Antibody variants against an Aggregatibacter UPF0033 domain-containing protein

The target was a UPF0033 domain-containing protein from Aggregatibacter: MEYQLDTREYRCPLPLLMTKNAVNTLAPNDVLTVWLATESDIEDFRLFCEAQQLFIDFEDQAQRILKIKKKCE

The starting antibody Fv, with each chain numbered sequentially, was: VH: QVQLVQSGAEVKKPGASVKVSCKASGYDKDSYVINWMRQAPGQGLEWMGWIIDLGDEITYADKFQGRVTFTLDTSISTAYMELSRLRSDDTAVYYCARMKLLPFQLVIYYWGQGTLVTVSS VL: DVVMTQSPLSLPVTLGQPASISCRSSQSLLLSNGKNLLHWYLQKPGQSPQLLIYLASNRASGVPDRFSGSGSGTDFTLKISRVEAEDVGVYYCMQNRHAPYTFGQGTKLEIK

Here is the predicted structure of the unmutated complex.
């Protein structure tokens, strides 16, 4: 399944919190597309994904869109 | 199931401070936003602000800025609201409430049982 | 601040009859993704508020289907198709699009 999470109208740290909580609802092979708020630091999302064993695929860093996928086991 | 249990009722004199606790129980992987509201007798609900367990961001409603302090003790899953320089019009039931992500938007969902704070001479 | 205006403020209803509550906000609650950050709560006598409707039109878990929400932008409506005795209490609309988050004045539903 593919899901959209638009955080662009939220201020820090809500975008990262929303992303963390949304990921908890994902099944294996689900994809979460995240639209980042202007003030969000993409590196914080990278570090979060690495710590949680999430696969991250940058669609367009200039447009601030991330795709996050749970790794299969 | 998430439950929020608040500390008991308090009677205070004008000029004093009160600290209300809000303990979360039940298993949950989610980070949370704890909101504080109050409701004066016979009146509606008034939002006081929120504190987040991810990062150190706190937001106070302007009306309470300088008088209210939110803290969080994550080791015991407990949030606190302290209101100082109490006046008689601070008499209210104080609620903590936690947001839930409901199809990808934050919504105030879980409520504590409320704590009556009475301020009288 | 976003002002939330409910109408009516007092709503006496005969058991089994429909009820309707209006909520108007001073600013749009519509996000660019099409969702409205407008929610409805019921506070039964002596209880904490409980969520009824979220994002304008979605029933919270365990809420009977006689409750429905509609509207977008600045105008919202909560409807009860057939009022039951357990529906007595104060209904609040609430917005969390713009801080400070604000509630309507409340609509007290009573059985007449």
């Amino acid at each position: 399944m593919e899901y959209q999470l638009d955080t662009r109208e939220y201020r820090c740290p809500l975008p990262l919190l929303m992303t963390k909580n949304a990921v908890n609802t994902l099944a294996p092979n689900d994809v979460l597309t995240v639209w980042l708020a202007t003030e969000s630091d993409i590196e914080d999302f990278r570090l979060f994904c690495e710590a949680q064993q999430l696969f991250i695929d940058f669609e367009d860093q200039a447009q601030r869109i991330l795709k996050i996928k749970k790794k299969c086991e | 199931q998430v439950q929020l249990v608040q500390s008991g009722a308090e009677v205070k004199k004008p000029g004093a401070s009160v600290k209300v606790s809000c303990k979360a129980s039940g298993y949950d992987k989610d980070s949370y936003v704890i909101n504080w509201m109050r409701q004066a007798p016979g009146q509606g609900l008034e939002w006081m602000g929120w504190i987040i367990d991810l990062g150190d961001e706190i937001t106070y409603a302007d009306k309470f800025q300088g008088r209210v302090t939110f803290t969080l003790d994550t080791s015991i899953s407990t949030a606190y609201m302290e209101l100082s320089r109490l006046r008689s019009d601070d008499t209210a039931v104080y609620y903590c409430a936690r947001m839930k992500l409901l199809p990808f938007q934050l919504v105030i969902y879980y409520w504590g049982q409320g704590t009556l704070v009475t301020v009288s001479s | 601040d976003v002002v939330m205006t409910q109408s009516p403020l007092s709503l006496p209803v005969t058991l089994g009859q429909p009820a309707s509550i209006s909520c108007r906000s001073s600013q749009s609650l519509l996000l660019s993704n099409g969702k409205n950050l407008l929610h409805w709560y019921l506070q039964k006598p002596g209880q904490s508020p409980q969520l009824l409707i979220y994002l304008a039109s979605n029933r919270a878990s365990g809420v009977p289907d006689r409750f429905s929400g509609s509207g977008s932008g600045t105008d919202f409506t909560l409807k009860i198709s057939r009022v039951e005795a357990e529906d007595v209490g104060v209904y609040y609309c609430m917005q969390n699009r713009h801080a400070p988050y604000t509630f309507g004045q409340g609509t007290k539903l009573e059985i007449k």

Every structure and binding effect described here was predicted by computation, not measured.

1. We begin with heavy-chain K29L, in CDR-H1, where the lysine had a backbone hydrogen bond with target Lys20. The result was a predicted loss, so the starting design remained the current lead. The variant could not be placed reliably on the target. Leucine offers the same backbone groups, so the lysine side chain may have helped the loop hold its shape.

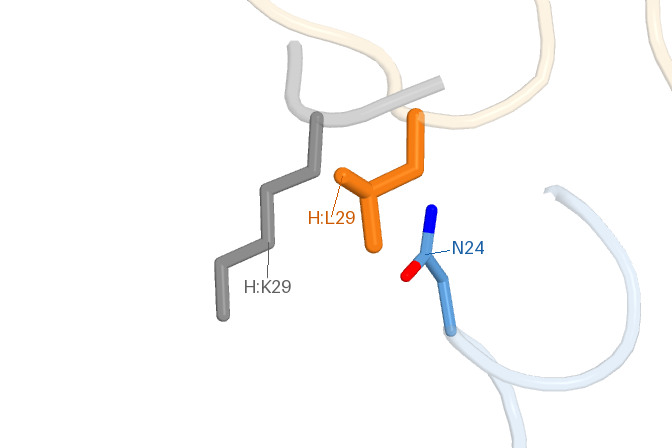
Heavy-chain K29L laid onto the earlier design's pose near target Asn24, with the old side chain gray, the new one orange and the target blue. Here and below, any dashes link polar atoms that lie close in one sampled model; the text counts only contacts that most of the models share.

2. Heavy-chain E57D shortened an acidic CDR-H2 side chain that rested against target Pro13. Predicted binding was essentially unchanged, and the current lead kept its glutamate. Aspartate still reached Pro13, which suggests that this contact tolerated either length.

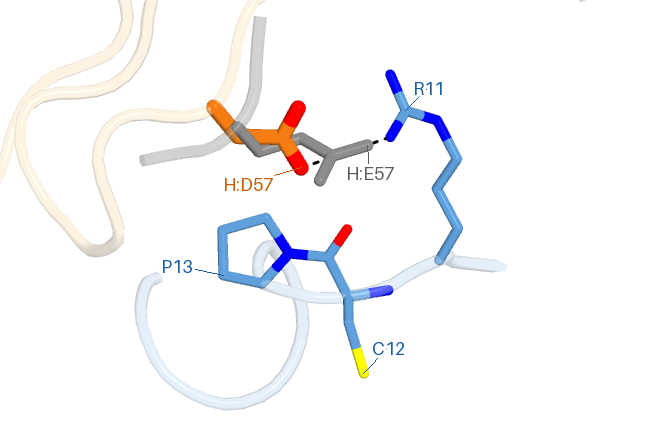
Heavy-chain E57D beside target Arg11, Cys12 and Pro13.

3. Light-chain S32W replaced a CDR-L1 serine that held target Glu9 through two hydrogen bonds, one involving backbone. A large predicted loss followed, and the substitution was dropped. No dependable arrangement of the complex emerged. Tryptophan lacks the serine hydroxyl and is far bulkier, so it probably disrupted a close polar fit around the glutamate.

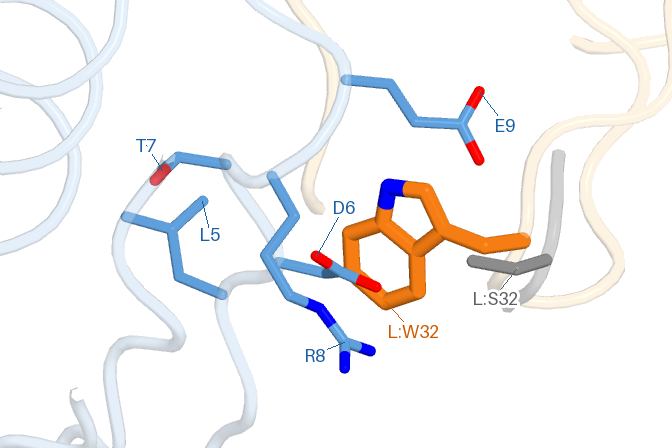
Light-chain S32W overlaid on the earlier design's pose, alongside target Leu5 through Glu9.

4. In CDR-L3, light-chain Y101L changed a tyrosine that had no consistent contact with the target. This brought a predicted gain, and the variant became the current lead. The leucine made no lasting contact either, but heavy-chain Trp50 now lay against target Leu14. Perhaps removing the ring gave neighboring side chains room to settle onto that hydrophobic spot.

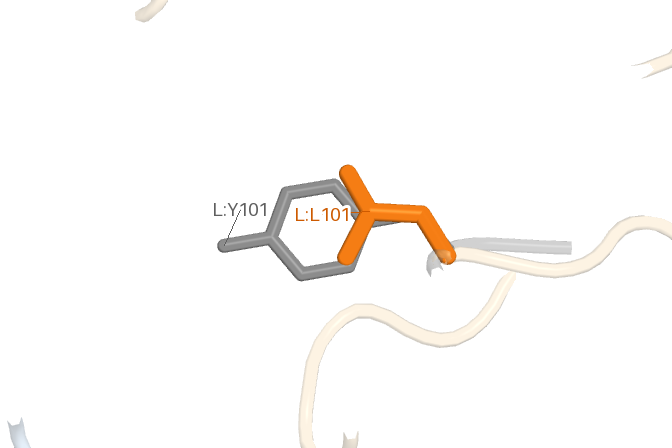
Light-chain Y101L, with no target residue close enough to draw.

5. Next came heavy-chain S31D. This CDR-H1 serine sat against target Leu17, hydrogen-bonded to Lys20 and shared a backbone hydrogen bond with Asn21. The predicted loss was large, and serine stayed. The variant's contacts could not be assigned with confidence. Aspartate might seem a natural partner for a lysine, but burying its charge beside Leu17 may have cost more than any pairing returned.

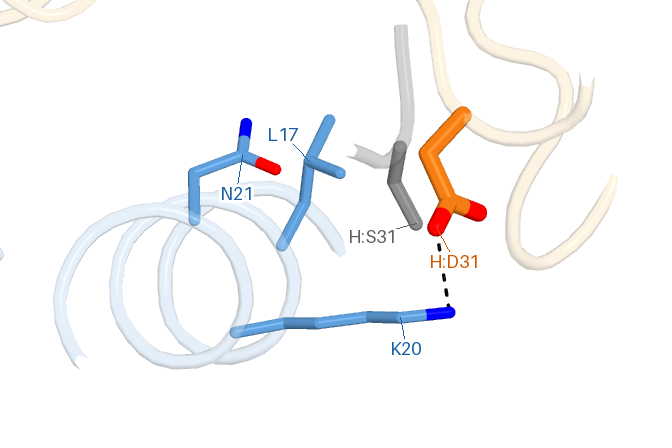
Heavy-chain S31D with target Leu17, Lys20 and Asn21.

6. Light-chain L31N put an amide in CDR-L1, where leucine had leaned on target Glu9. It was set aside after a large predicted loss. The binding geometry became uncertain. Glutamate has a nonpolar stem beneath its charged tip, and leucine plausibly covered that stem in a way the polar asparagine could not.

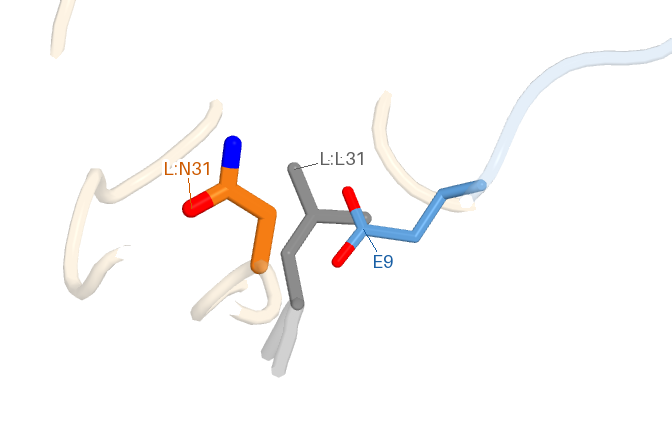
Light-chain L31N next to target Glu9.

7. Heavy-chain Y109A removed a CDR-H3 aromatic ring that did not regularly touch the target. The variant suffered a large predicted loss, leaving the current lead in place. Its position on the target was unresolved, and direct contacts did not explain the result. The tyrosine may have braced the base of the loop that carried heavy-chain Leu101, Phe104 and Leu106 to the target.

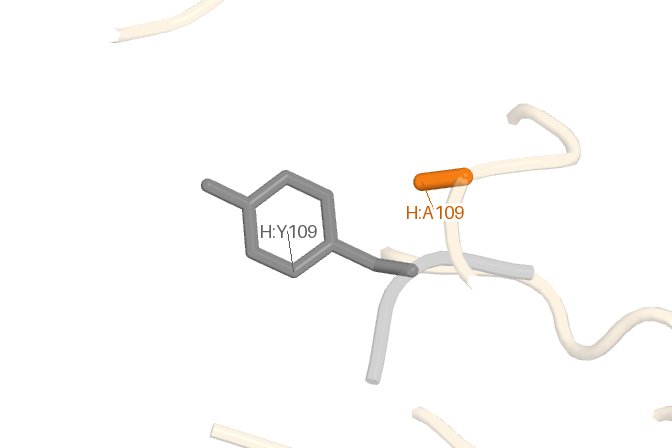
Heavy-chain Y109A, with no target residue within drawing distance.

8. With light-chain R97H, we come to the CDR-L3 arginine that formed a salt bridge with target Glu9. Histidine produced a large predicted loss and was not kept. The model gave no trustworthy placement. Being shorter and mostly uncharged at neutral pH, histidine probably supplied neither the reach nor the charge for that bridge.

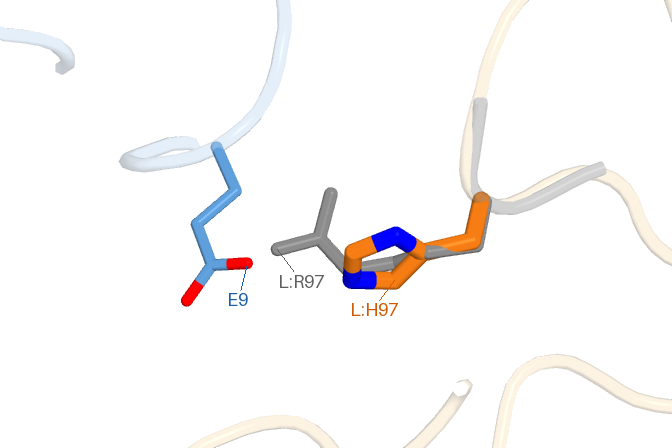
Light-chain R97H superimposed on the earlier design's pose, with target Glu9.

9. Heavy-chain I52F enlarged a CDR-H2 residue nestled against target Pro13 and Leu14. The outcome was a large predicted loss, so isoleucine was retained. No reliable set of new contacts was available. Both side chains are hydrophobic, which points to shape as the likely problem: a broad, rigid ring may not fit where a compact, branched group did.

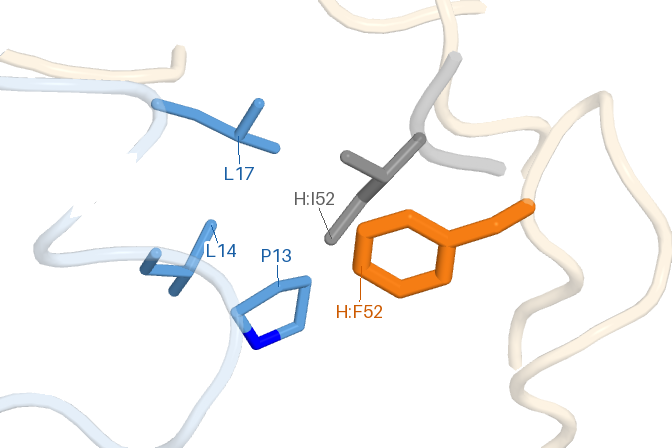
Heavy-chain I52F among target Pro13, Leu14 and Leu17.

10. Light-chain N33G removed a CDR-L1 side chain that only grazed target Asp6. The current lead stood, as this variant showed a large predicted loss. Its docking was uncertain, and so faint a contact hardly accounted for the effect. Glycine may have loosened the loop that presented light-chain Leu31 and Ser32 to target Glu9.

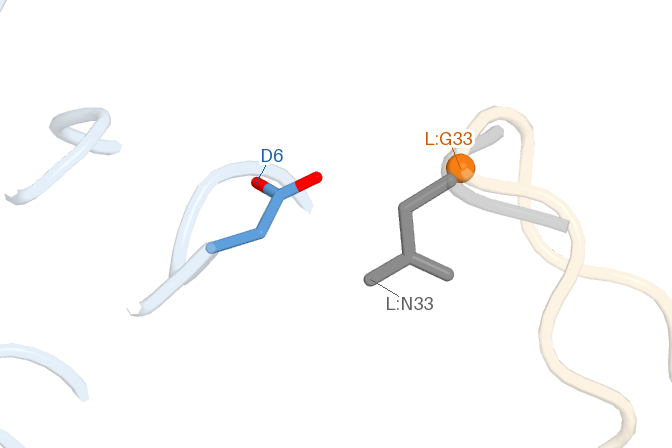
Light-chain N33G laid onto the earlier design's pose near target Asp6.

11. Light-chain S32Y/R97N changed two partners of target Glu9 at once, the hydrogen-bonding serine and the salt-bridging arginine. Together they gave a large predicted loss, and neither was carried forward. The complex had no well-defined arrangement. Both positions had already proved sensitive to other substitutions, so a disrupted hold on Glu9 seemed likely, although the share of each change was unknown.

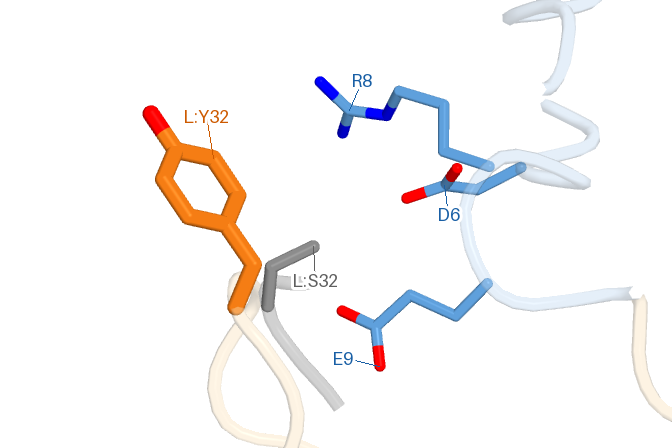
Light-chain S32Y, from the double variant overlaid on the earlier design's pose, with target Asp6, Arg8 and Glu9.

12. Heavy-chain I34Y altered a CDR-H1 residue with no persistent target contact. A large predicted loss ruled it out. The variant's placement was unclear, and the contacts offered no explanation. This position usually points into the antibody core, where a tyrosine could have crowded its neighbors and displaced the loop.

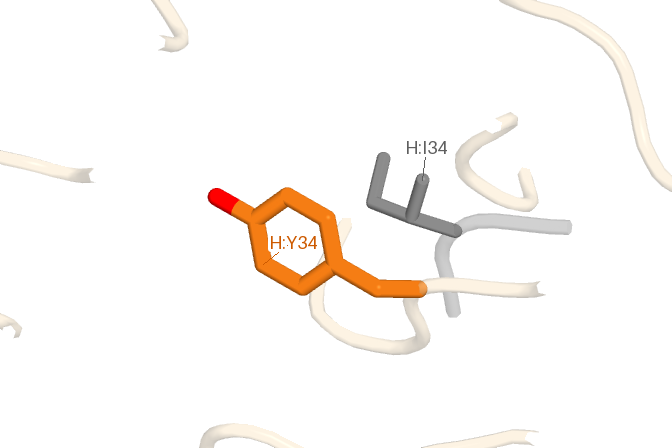
Heavy-chain I34Y, with no target residue near enough to appear.

13. Two residues earlier, heavy-chain Y32H replaced a tyrosine that just brushed target Leu17. This registered as a large predicted loss, and the tyrosine remained. The antibody could not be positioned with confidence. Since the original contact was marginal, the more polar histidine may instead have weakened nonpolar packing that supported CDR-H1.

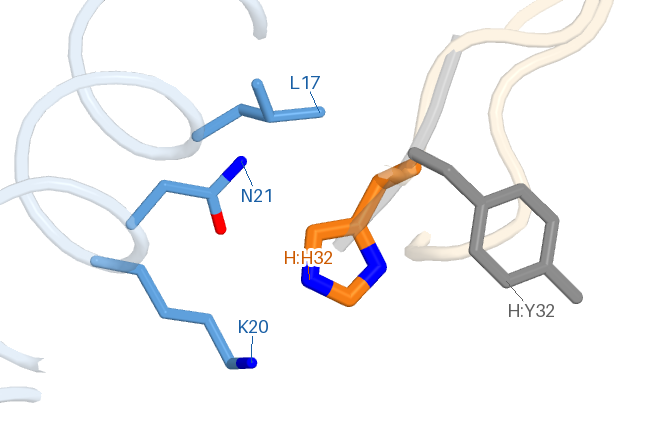
Heavy-chain Y32H set onto the earlier design's pose, with target Leu17, Lys20 and Asn21.

14. Heavy-chain L101H changed the CDR-H3 leucine that lay across Met18, Asn21 and Ala22 on a target helix. The predicted loss against the current lead was large, and the variant was discarded. Its interface could not be read reliably. A flat, polar imidazole was probably a poor match for the nonpolar surface of the methionine and alanine.

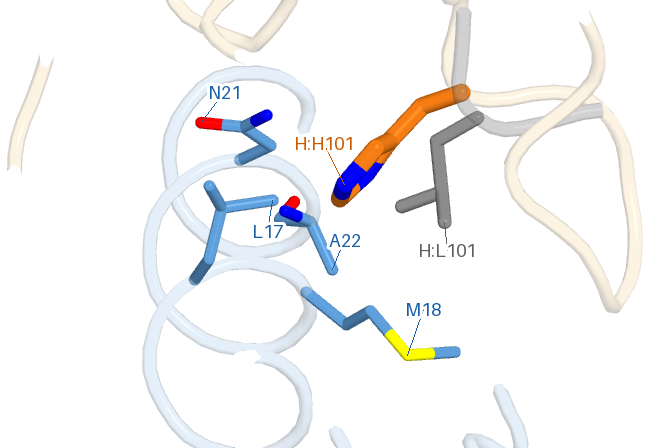
Heavy-chain L101H superimposed on the earlier design's pose, facing target Leu17, Met18, Asn21 and Ala22.

15. Heavy-chain L106D/light-chain N33S spanned both chains. The CDR-H3 leucine had contacted target Leu14, Leu17 and Met18, while the CDR-L1 asparagine skimmed target Asp6. The pair incurred a large predicted loss and was left behind. No convincing binding mode emerged. A charge pressed into a hydrophobic patch was the likelier cause, but light-chain position 33 had also been sensitive, and neither substitution was tried alone.

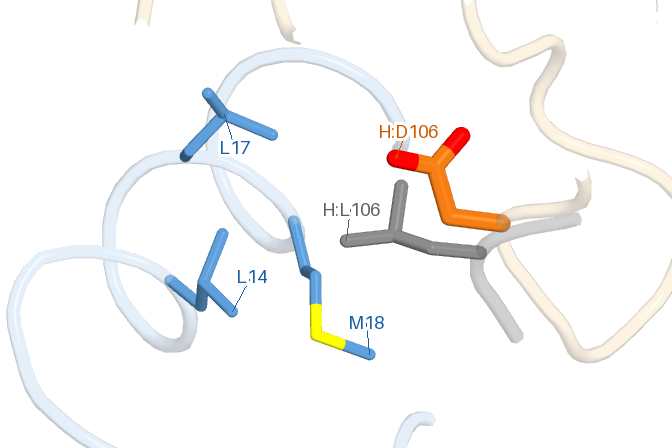
Heavy-chain L106D, from the double variant laid onto the earlier design's pose, with target Leu14, Leu17 and Met18.

16. Light-chain A99L added bulk at a CDR-L3 alanine that made no sustained contact with the target. A predicted gain made this the current lead, with light-chain Y101L still in place. Leu99 did not engage the target steadily either, so the contacts left the gain unexplained. Better packing within the antibody was one possibility.

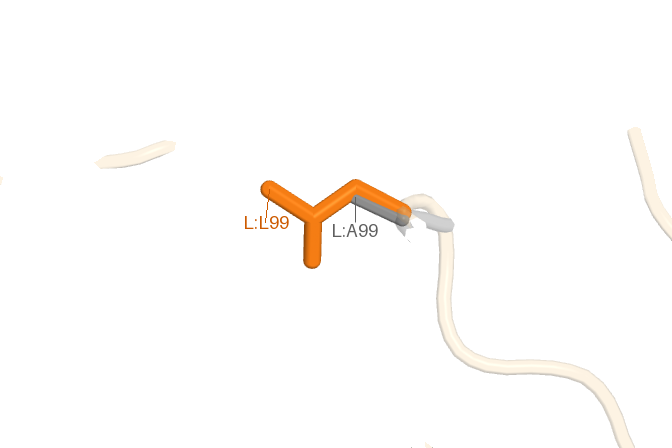
Light-chain A99L, with no target residue close enough to show.

17. Heavy-chain P103L/light-chain L29V changed one residue in CDR-H3 and one in CDR-L1, neither in regular contact with the target. The combination yielded a predicted gain, and both substitutions joined the current lead. Neither new side chain acquired a stable target contact. Either might have adjusted how its loop presented nearby interface residues, but the contacts did not show this, and neither could be credited alone.

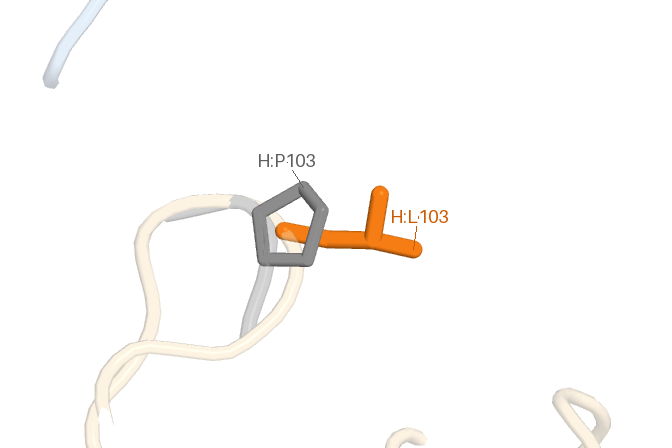
Heavy-chain P103L from the double variant, with no target residue in drawing range.

18. Heavy-chain Y32I put a branched aliphatic side chain in place of the CDR-H1 tyrosine that lightly touched target Leu17. The prediction came out about level, and the current lead kept tyrosine. Isoleucine made the same glancing contact. Taken with the histidine variant, this suggested that nonpolar bulk mattered more here than an aromatic ring.

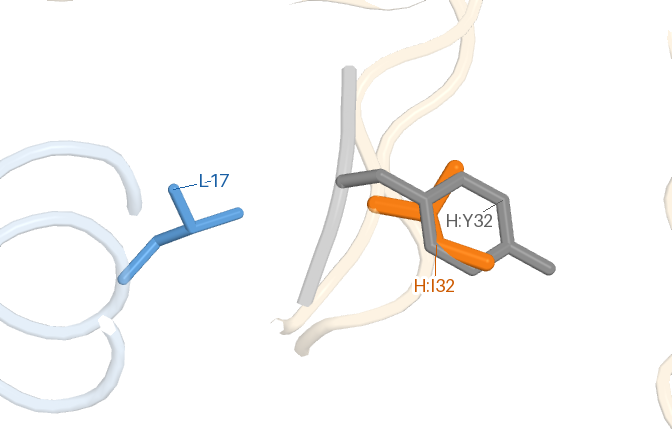
Heavy-chain Y32I beside target Leu17.

The best design overall was variant 17, carrying heavy-chain P103L and light-chain L29V/A99L/Y101L. It showed a large predicted gain over the start, and its interface was modelled with moderate confidence. Its sequence was: VH: QVQLVQSGAEVKKPGASVKVSCKASGYDKDSYVINWMRQAPGQGLEWMGWIIDLGDEITYADKFQGRVTFTLDTSISTAYMELSRLRSDDTAVYYCARMKLLLFQLVIYYWGQGTLVTVSS VL: DVVMTQSPLSLPVTLGQPASISCRSSQSVLLSNGKNLLHWYLQKPGQSPQLLIYLASNRASGVPDRFSGSGSGTDFTLKISRVEAEDVGVYYCMQNRHLPLTFGQGTKLEIK

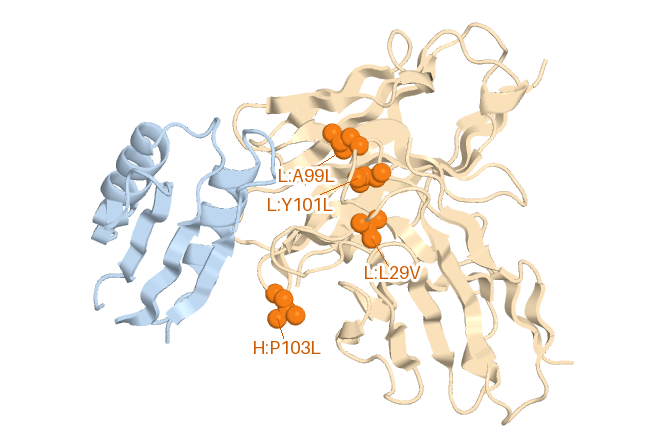
The whole final complex, with the target pale blue, the binder pale orange and the side chains that differ from the start as orange spheres.

So what did this target want from a binder? The predictions favored well-fitted hydrophobic side chains along the target surface from Pro13 to Ala22. Heavy-chain Val33, Trp50, Ile52, Leu54, Leu101 and Leu106 covered that stretch, and Phe104 extended the coverage to target Tyr3 and Leu5. Hydrogen bonds bordered it, linking heavy-chain Lys29, Asp30 and a small, neutral Ser31 with the target's Lys20, Asn21 and Asn24, and heavy-chain Gln105 with target Tyr10. Several of these positions were never varied, so their roles rested on the modelled contacts alone.

At target Glu9, the predictions favored three kinds of light-chain partner together: a nonpolar Leu31, a small hydrogen-bonding Ser32 and a long, positively charged Arg97. They disfavored large rings at light-chain 32 and heavy-chain 52, and polar or charged replacements against the hydrophobic helix face. Behind the interface, they favored keeping heavy-chain Ile34 and Tyr109, light-chain Asn33 and nonpolar bulk at heavy-chain 32. Every predicted gain came from preserving the direct contacts while placing leucine or valine at loop positions that did not steadily touch the target.